Researcher: The nanobody covers two helical stretches and an adjoining loop on a bacterial lactoylglutathione lyase. Both chains are numbered sequentially, not by an antibody scheme.

The target is MIHHVSVGTNDVDRARAFYDPLMALLGYRNVRDYPHSLDYGVTDVVFCVETPVNGERASAGNGVHICFEAADRETVREFYRLALKLGGTDEGAPGTRPNYDAHYYGAFVRDPDGNKIEAVTFVAK

The starting binder is DVQLVESGGGLVQPGGSLRLSCAASESISKYKVMAWYRQGPGEQRELVAVILKDGSAFYADSVKGRFTISRDNAKNMVYLLMSNLRPEDTAVYYCNRISYNPWGQGTQVTVSS

The two are predicted to dock like this:
Amino acid sequence: MIHHVSVGTNDVDRARAFYDPLMALLGYRNVRDYPHSLDYGVTDVVFCVETPVNGERASAGNGVHICFEAADRETVREFYRLALKLGGTDEGAPGTRPNYDAHYYGAFVRDPDGNKIEAVTFVAK
Amino acid sequence: DVQLVESGGGLVQPGGSLRLSCAASESISKYKVMAWYRQGPGEQRELVAVILKDGSAFYADSVKGRFTISRDNAKNMVYLLMSNLRPEDTAVYYCNRISYNPWGQGTQVTVSS
């Protein structure tokens, strides 16, 4: 099992403005109060956003994305709409994708650093 | 640097209502995001409501339907109207522009069970 995932940012304050509301919508919170990282989880940290330790600019990996579970289809729609308003970029509107799974409902955006993220639910509407 | 002062907290019975206020020391009209957070006893700080510059509001699931965030840019005020309060809403409430540090003193809300 993966314990946690980390993605890079070049501006932690900008990333906080993007991720704090989105993570709250998904049921997570920033469980630590570090100035140079964001550490989201319920009890343990599961998703981090931080500046690179080597001091070079963060970049998104081509073909990499992080997928978060959402409680229902309305939450997937809210995730997408909020992310775009907070400075994210559209990578796939909320919808079914039957070639993935009959119950799949998901949406894709990029965060302001170019990291691709997804919210998904398999709960039938 | 904007200074944010929270007020309006107090002791209230379950099912009651309170209106929290956040007074800013300068114009907030330029701020894309304003928010309310809360921190319960022994808990970590959590975001409860967000309001965008265009007036769009978003809420944590635990308060959706019970809390309403609003902003008055002319008065440099942000509000949180809390209704149907529950004991689990007991916390210190903070106003912030999300990416801004430091935090204010907060305002204590206590819902007696």

Modeller: Every structure and binding change here is a computed prediction, not an observation. The target offers a helix running through Asp13 and Pro21, a loop around Arg29, and another helix from Glu78 to Leu86. We compare each mutant with the template, the best design so far.

Researcher: Binder Lys32 to Glu with Leu52 to Tyr: keep or toss?

Modeller: Toss; predicted binding worsens. In the template, CDR1's Lys32 rests against target Leu86 and CDR2's Leu52 against target Lys85. The mutant has no reliable pose, so either the reversed charge or the larger, more polar ring could be responsible.

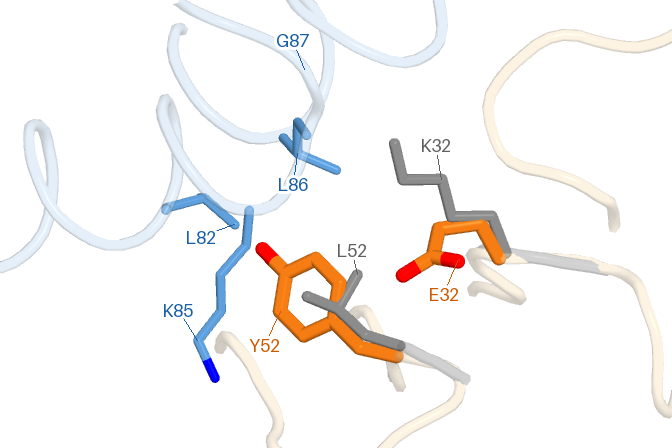
Lys32 to Glu and Leu52 to Tyr, overlaid on the template's pose near target Lys85 and Leu86, with old side chains gray, new ones orange and target residues blue. Each close-up shows one of several predicted models, with close polar atoms joined by dashes; the discussion ignores those that don't recur across predictions.

Researcher: Does Ser56 to Leu with Ser99 to Ala raise, lower or preserve binding?

Modeller: It lowers predicted binding. Ser56 in CDR2 hydrogen-bonds to target Lys85, and Ser99 in CDR3 lies against target Asp13. The mutant's placement is uncertain, but both replacements remove a hydroxyl, and leucine cannot supply that hydrogen bond.

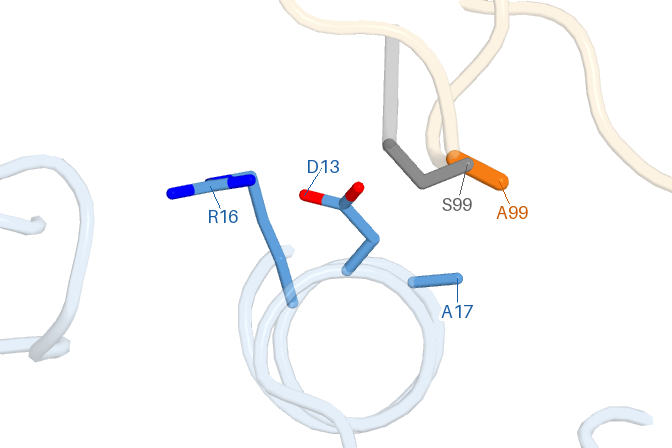
Ser99 to Ala, overlaid on the template's pose near target Asp13, Arg16 and Ala17.

Researcher: Is Lys32 to Glu with Leu52 to Gly a gain, a loss or neutral?

Modeller: A predicted loss, with no dependable pose. Glycine leaves no side chain to cover target Lys85. Glu32 appears here again, though, and may itself disturb the contact with target Leu86.

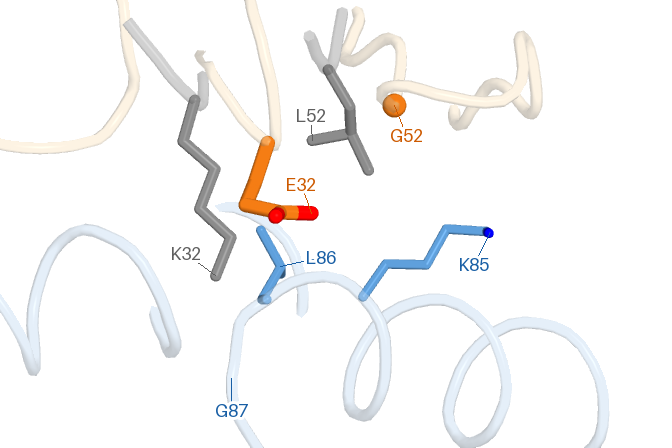
Lys32 to Glu and Leu52 to Gly near target Lys85 and Leu86.

Researcher: Leu52 to Val with Ile98 to Gln: stronger binder, weaker binder or no change?

Modeller: Weaker, as modelled. Ile98 in CDR3 nestles against target Arg16, Ala17 and Pro21, a largely nonpolar contact that glutamine may suit poorly. Valine also has less reach toward target Lys85. Without a settled pose, both explanations remain guesses.

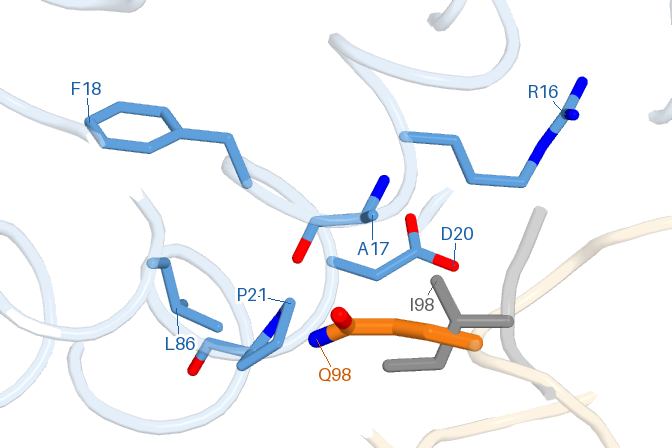
Ile98 to Gln, overlaid on the template's pose near target Arg16, Ala17 and Pro21.

Researcher: The mutant with Phe58 to Leu and Ser99 to Asn binds about as well as the template. True or false?

Modeller: False; it is predicted to bind worse. Phe58 in CDR2 covers target Leu82, and leucine offers less surface for that. Asparagine adds bulk beside target Asp13. The new contacts cannot be assigned with confidence.

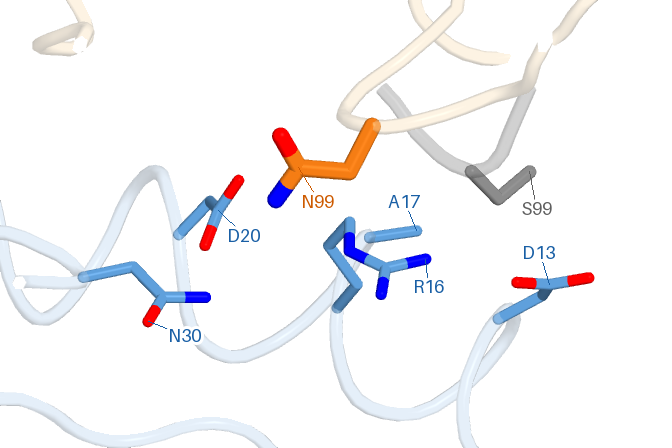
Ser99 to Asn, overlaid on the template's pose near target Asp13 and Arg16.

Researcher: What happens with Val50 to Tyr and Leu52 to Gln?

Modeller: Predicted binding gets weaker, and the pose is unresolved. Val50 sits against target Pro21, where a tyrosine may be too large. Glutamine meanwhile makes the contact with target Lys85 more polar.

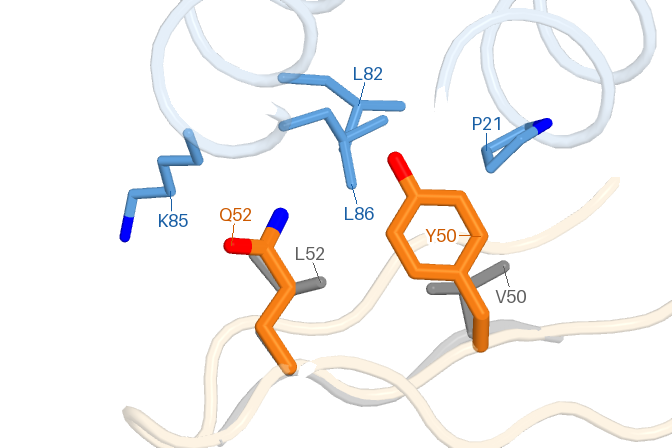
Val50 to Tyr and Leu52 to Gln, overlaid on the template's pose near target Pro21 and Lys85.

Researcher: Keep or toss Phe58 to Leu with Ser99 to Phe?

Modeller: Toss; computed binding worsens, with no trustworthy placement. The ring over target Leu82 is gone again, and a large one appears beside target Asp13. Both Leu58 mutants also enlarge residue 99, so neither position can be singled out.

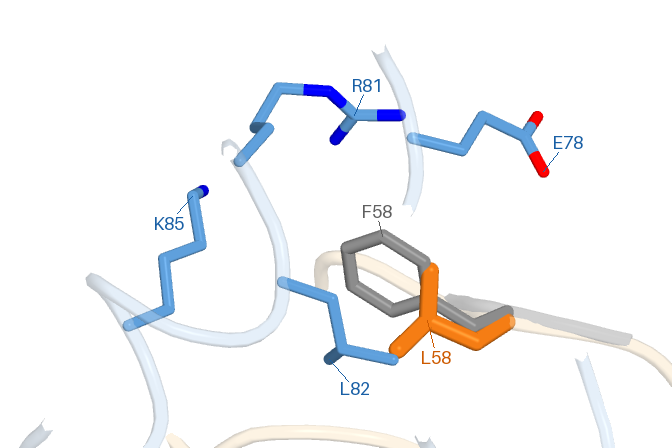
Phe58 to Leu, overlaid on the template's pose near target Glu78, Arg81 and Leu82.

Researcher: Does Ser56 to Glu raise, lower or preserve binding?

Modeller: It raises predicted binding greatly. Serine's hydrogen bond to target Lys85 gives way to salt bridges with both Arg81 and Lys85. Glutamate's length and negative charge plausibly let it reach these two positive groups, a helical turn apart.

Elsewhere, binder Phe58 gains contact with target Glu78, while binder Ala60 settles against target Ala24 and binder Asp61 forms a backbone hydrogen bond with it. Binder Gln44 loses its hydrogen bond to the backbone of target Val31. This mutant becomes the template.

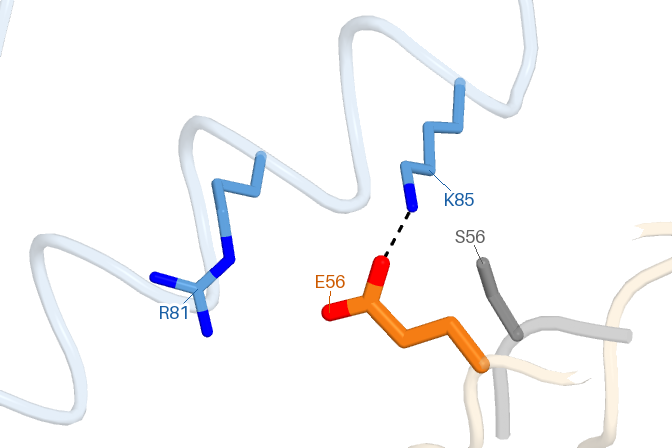
Ser56 to Glu beside target Arg81 and Lys85.

Researcher: Gain, loss or neutral for Val33 to Ile with Asn101 to Gly?

Modeller: A predicted gain. Val33 in CDR1 only grazes target Leu86, and isoleucine grazes both Pro21 and Leu86. Asn101 brushes target Asp13, whereas glycine makes no consistent contact. Such faint contacts do not explain the improvement. Both replacements enter the template.

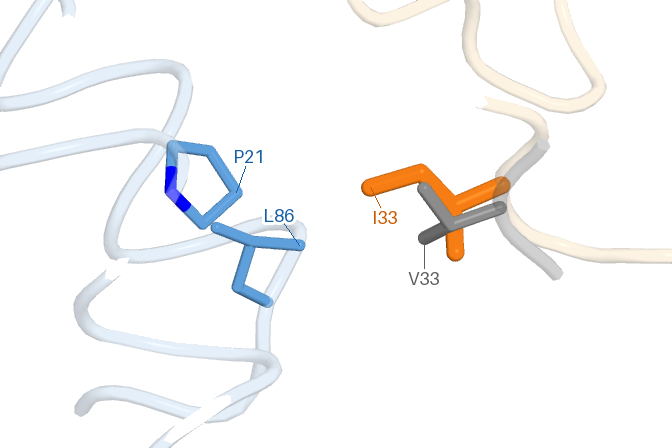
Val33 to Ile near target Pro21 and Leu86.

Researcher: Where does Leu52 to Tyr with Ser99 to Lys belong: stronger, weaker or unchanged?

Modeller: Much weaker, by prediction. In this template, Leu52 lies against target Leu82 and Lys85, and Ser99 hydrogen-bonds to the backbone of target Asp13. The mutant has no credible pose. Lysine might seem a match for aspartate, but it is long and the target's Arg16 is nearby. Tyrosine's hydroxyl could also be unwelcome.

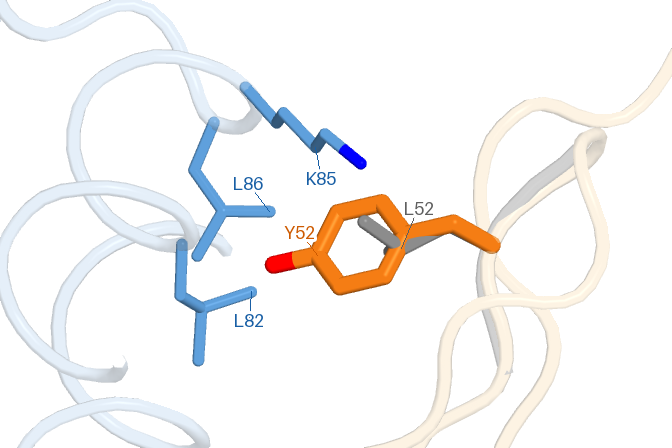
Leu52 to Tyr, overlaid on the template's pose near target Leu82, Lys85 and Leu86.

Researcher: Ile33 to Ser with Phe58 to Leu leaves binding about the same. True or false?

Modeller: False; predicted binding is far worse, and the placement is unreliable. Serine puts a small polar group near target Pro21 and Leu86, and leucine replaces the ring against target Glu78 and Leu82. Leu58 now features in losses with different partners, which suggests that the ring matters.

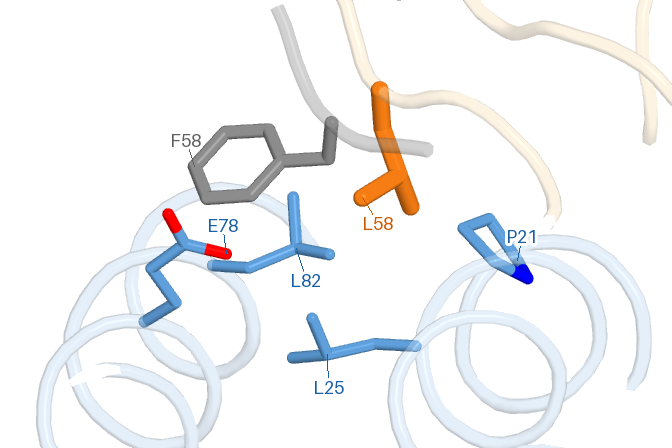
Phe58 to Leu near target Glu78 and Leu82.

Researcher: What happens if we take Tyr59 to Met and Ile98 to Leu?

Modeller: Modelled binding gets much weaker. Tyr59 in CDR2 skims target Ala24 and Leu25, while methionine makes no lasting contact. Leu98 keeps target Ala17 but loses Arg16 and Pro21, so isoleucine's branching may fit better.

Binder Ala60 and Asp61 also lose their contacts with target Ala24, and binder Glu46 leaves target Arg29. New contacts, including hydrogen bonds from binder Gln44 to target Val31 and binder Tyr100 to target Asp13, apparently do not compensate.

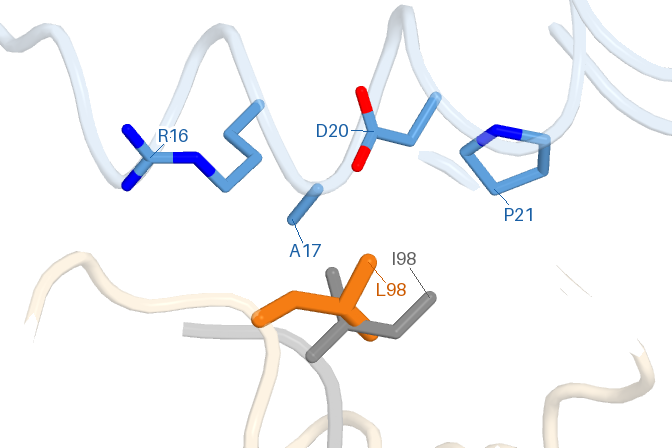
Ile98 to Leu near target Arg16, Ala17 and Pro21.

Researcher: Ile33 to Phe: keep or toss?

Modeller: Toss; predicted binding worsens. Phenylalanine makes firmer contact with target Leu86 than isoleucine does, but binder Ile98 loses target Pro21. The ring may improve its own packing at a neighbor's expense.

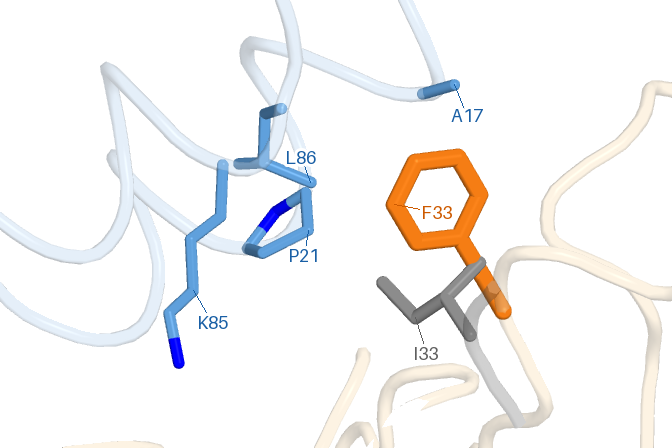
Ile33 to Phe near target Pro21 and Leu86.

Researcher: Does Ile33 to Val with Glu56 to Leu raise, lower or preserve binding?

Modeller: It sharply lowers predicted binding, leaving no secure pose. Valine restores the starting residue near target Leu86, while leucine cannot form salt bridges with target Arg81 and Lys85. Losing the charge is the likelier cause, since an earlier template does well with Val33 and Glu56.

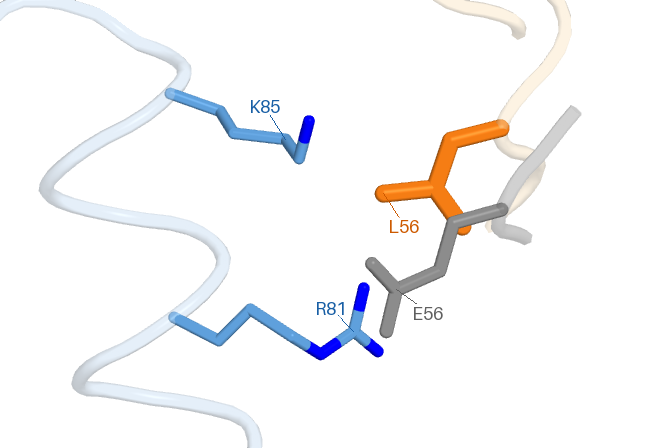
Glu56 to Leu near target Arg81 and Lys85.

Researcher: How would you label Phe58 to Trp with Ile98 to Leu: gain, loss or neutral?

Modeller: A large predicted loss, with the pose in doubt. Tryptophan may be too broad for phenylalanine's place against target Glu78 and Leu82. But Leu98 already appears in a mutant with poorer packing on target Arg16 and Pro21, so tryptophan need not be the cause.

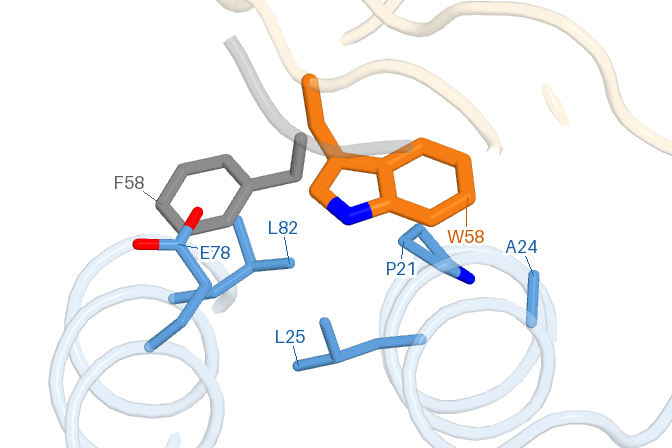
Phe58 to Trp near target Glu78 and Leu82.

Researcher: Is Asp54 to Trp a stronger binder, a weaker binder or no change?

Modeller: A far weaker binder in the prediction. Asp54 in CDR2 forms a salt bridge with target Lys85, and this replacement alone leaves no convincing pose. The lost charge, the added bulk or both could account for it.

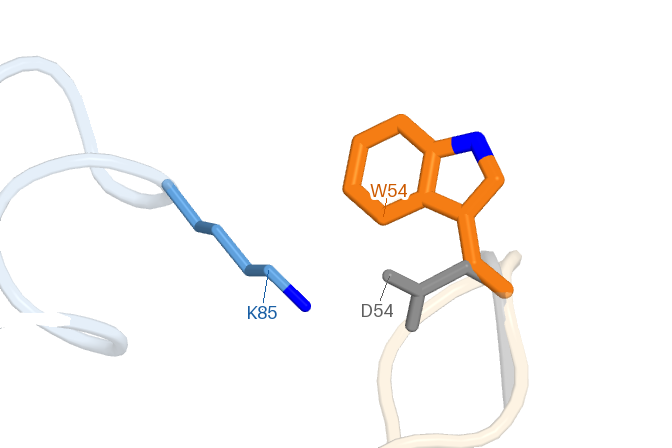
Asp54 to Trp, overlaid on the template's pose near target Lys85.

Researcher: Leu52 to Phe with Ser99 to Gly binds about like the template. True or false?

Modeller: False; it is predicted to bind better. Phe52 keeps leucine's contacts with target Leu82 and Lys85 and extends to Leu86. Gly99 gives up the hydrogen bond to target Asp13 and only brushes Asp13 and Arg16. Binder Glu56 and Phe58 gain packing against target Lys85, and binder Gln44 meets target Arg32.

A wholly nonpolar ring plausibly suits those leucines, though glycine's flexibility could also contribute. The Tyr52 mutants have different partner replacements, so they do not isolate the hydroxyl's effect. Both replacements join the template.

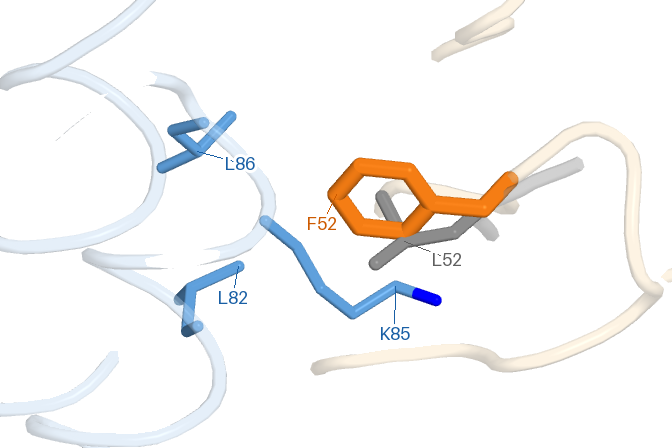
Leu52 to Phe near target Leu82, Lys85 and Leu86.

Researcher: What happens with Ile98 to Tyr and Gly99 to Lys?

Modeller: Predicted binding gets much weaker. Tyr98 retains contact with target Ala17 and Pro21 and adds a hydrogen bond to Ala17's backbone, while Lys99 finds no stable partner. However, binder Tyr37 loses its hydrogen bond to target Asp20, binder Leu47 loses contact with that aspartate, and binder Glu43 loses its salt bridge to target Arg29. The bulkier CDR3 may unseat these framework contacts.

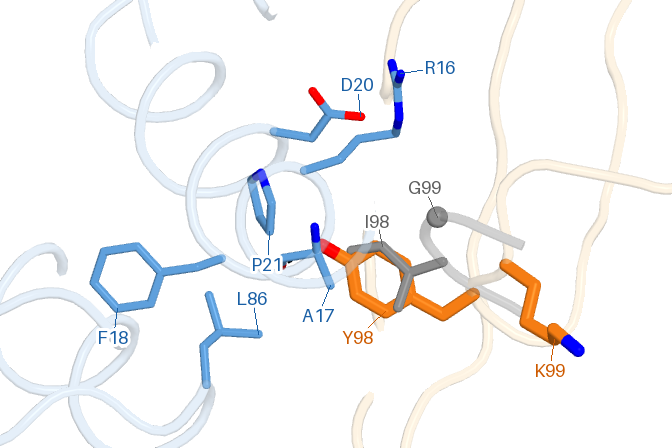
Ile98 to Tyr and Gly99 to Lys near target Arg16, Ala17, Asp20 and Pro21.

Researcher: Which design comes out best overall?

Modeller: The one carrying Val33 to Ile, Leu52 to Phe, Ser56 to Glu, Ser99 to Gly and Asn101 to Gly. It is predicted to bind far better than the starting nanobody, with a confidently modelled interface.

Its sequence is DVQLVESGGGLVQPGGSLRLSCAASESISKYKIMAWYRQGPGEQRELVAVIFKDGEAFYADSVKGRFTISRDNAKNMVYLLMSNLRPEDTAVYYCNRIGYGPWGQGTQVTVSS

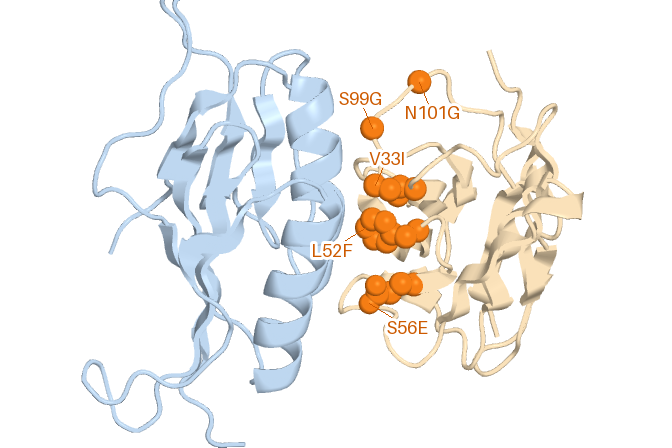
The final complex, with the target pale blue, the binder pale orange and side chains that differ from the start as orange spheres.

Researcher: What does this target want from a binder?

Modeller: The predictions favor acidic side chains facing its Arg81 and Lys85. Binder Glu56 pairs with both and Asp54 with Lys85, and single replacements support those two choices. Beside them, phenylalanines at binder positions 52 and 58 cover the nonpolar surface around target Leu82.

On the other helix, the predictions favor compact, branched side chains, with binder Val50 and Ile98 against target Pro21 and Ile33 nearby. Glycines at 99 and 101 belong to the best design, although neither is tested alone.

The framework supplies contacts worth preserving. Binder Tyr37 and Leu47 meet target Asp20, binder Ala60 and Asp61 meet target Ala24, binder Glu43 and Glu46 meet target Arg29, and binder Lys64 pairs with target Glu78.

The predictions argue against nonpolar replacements for the acids at 54 and 56, and against phenylalanine at 33. More tentatively, because the replacements come in pairs, they disfavor small or polar residues at 52, bulk at 99, and departures from Phe58 or Ile98.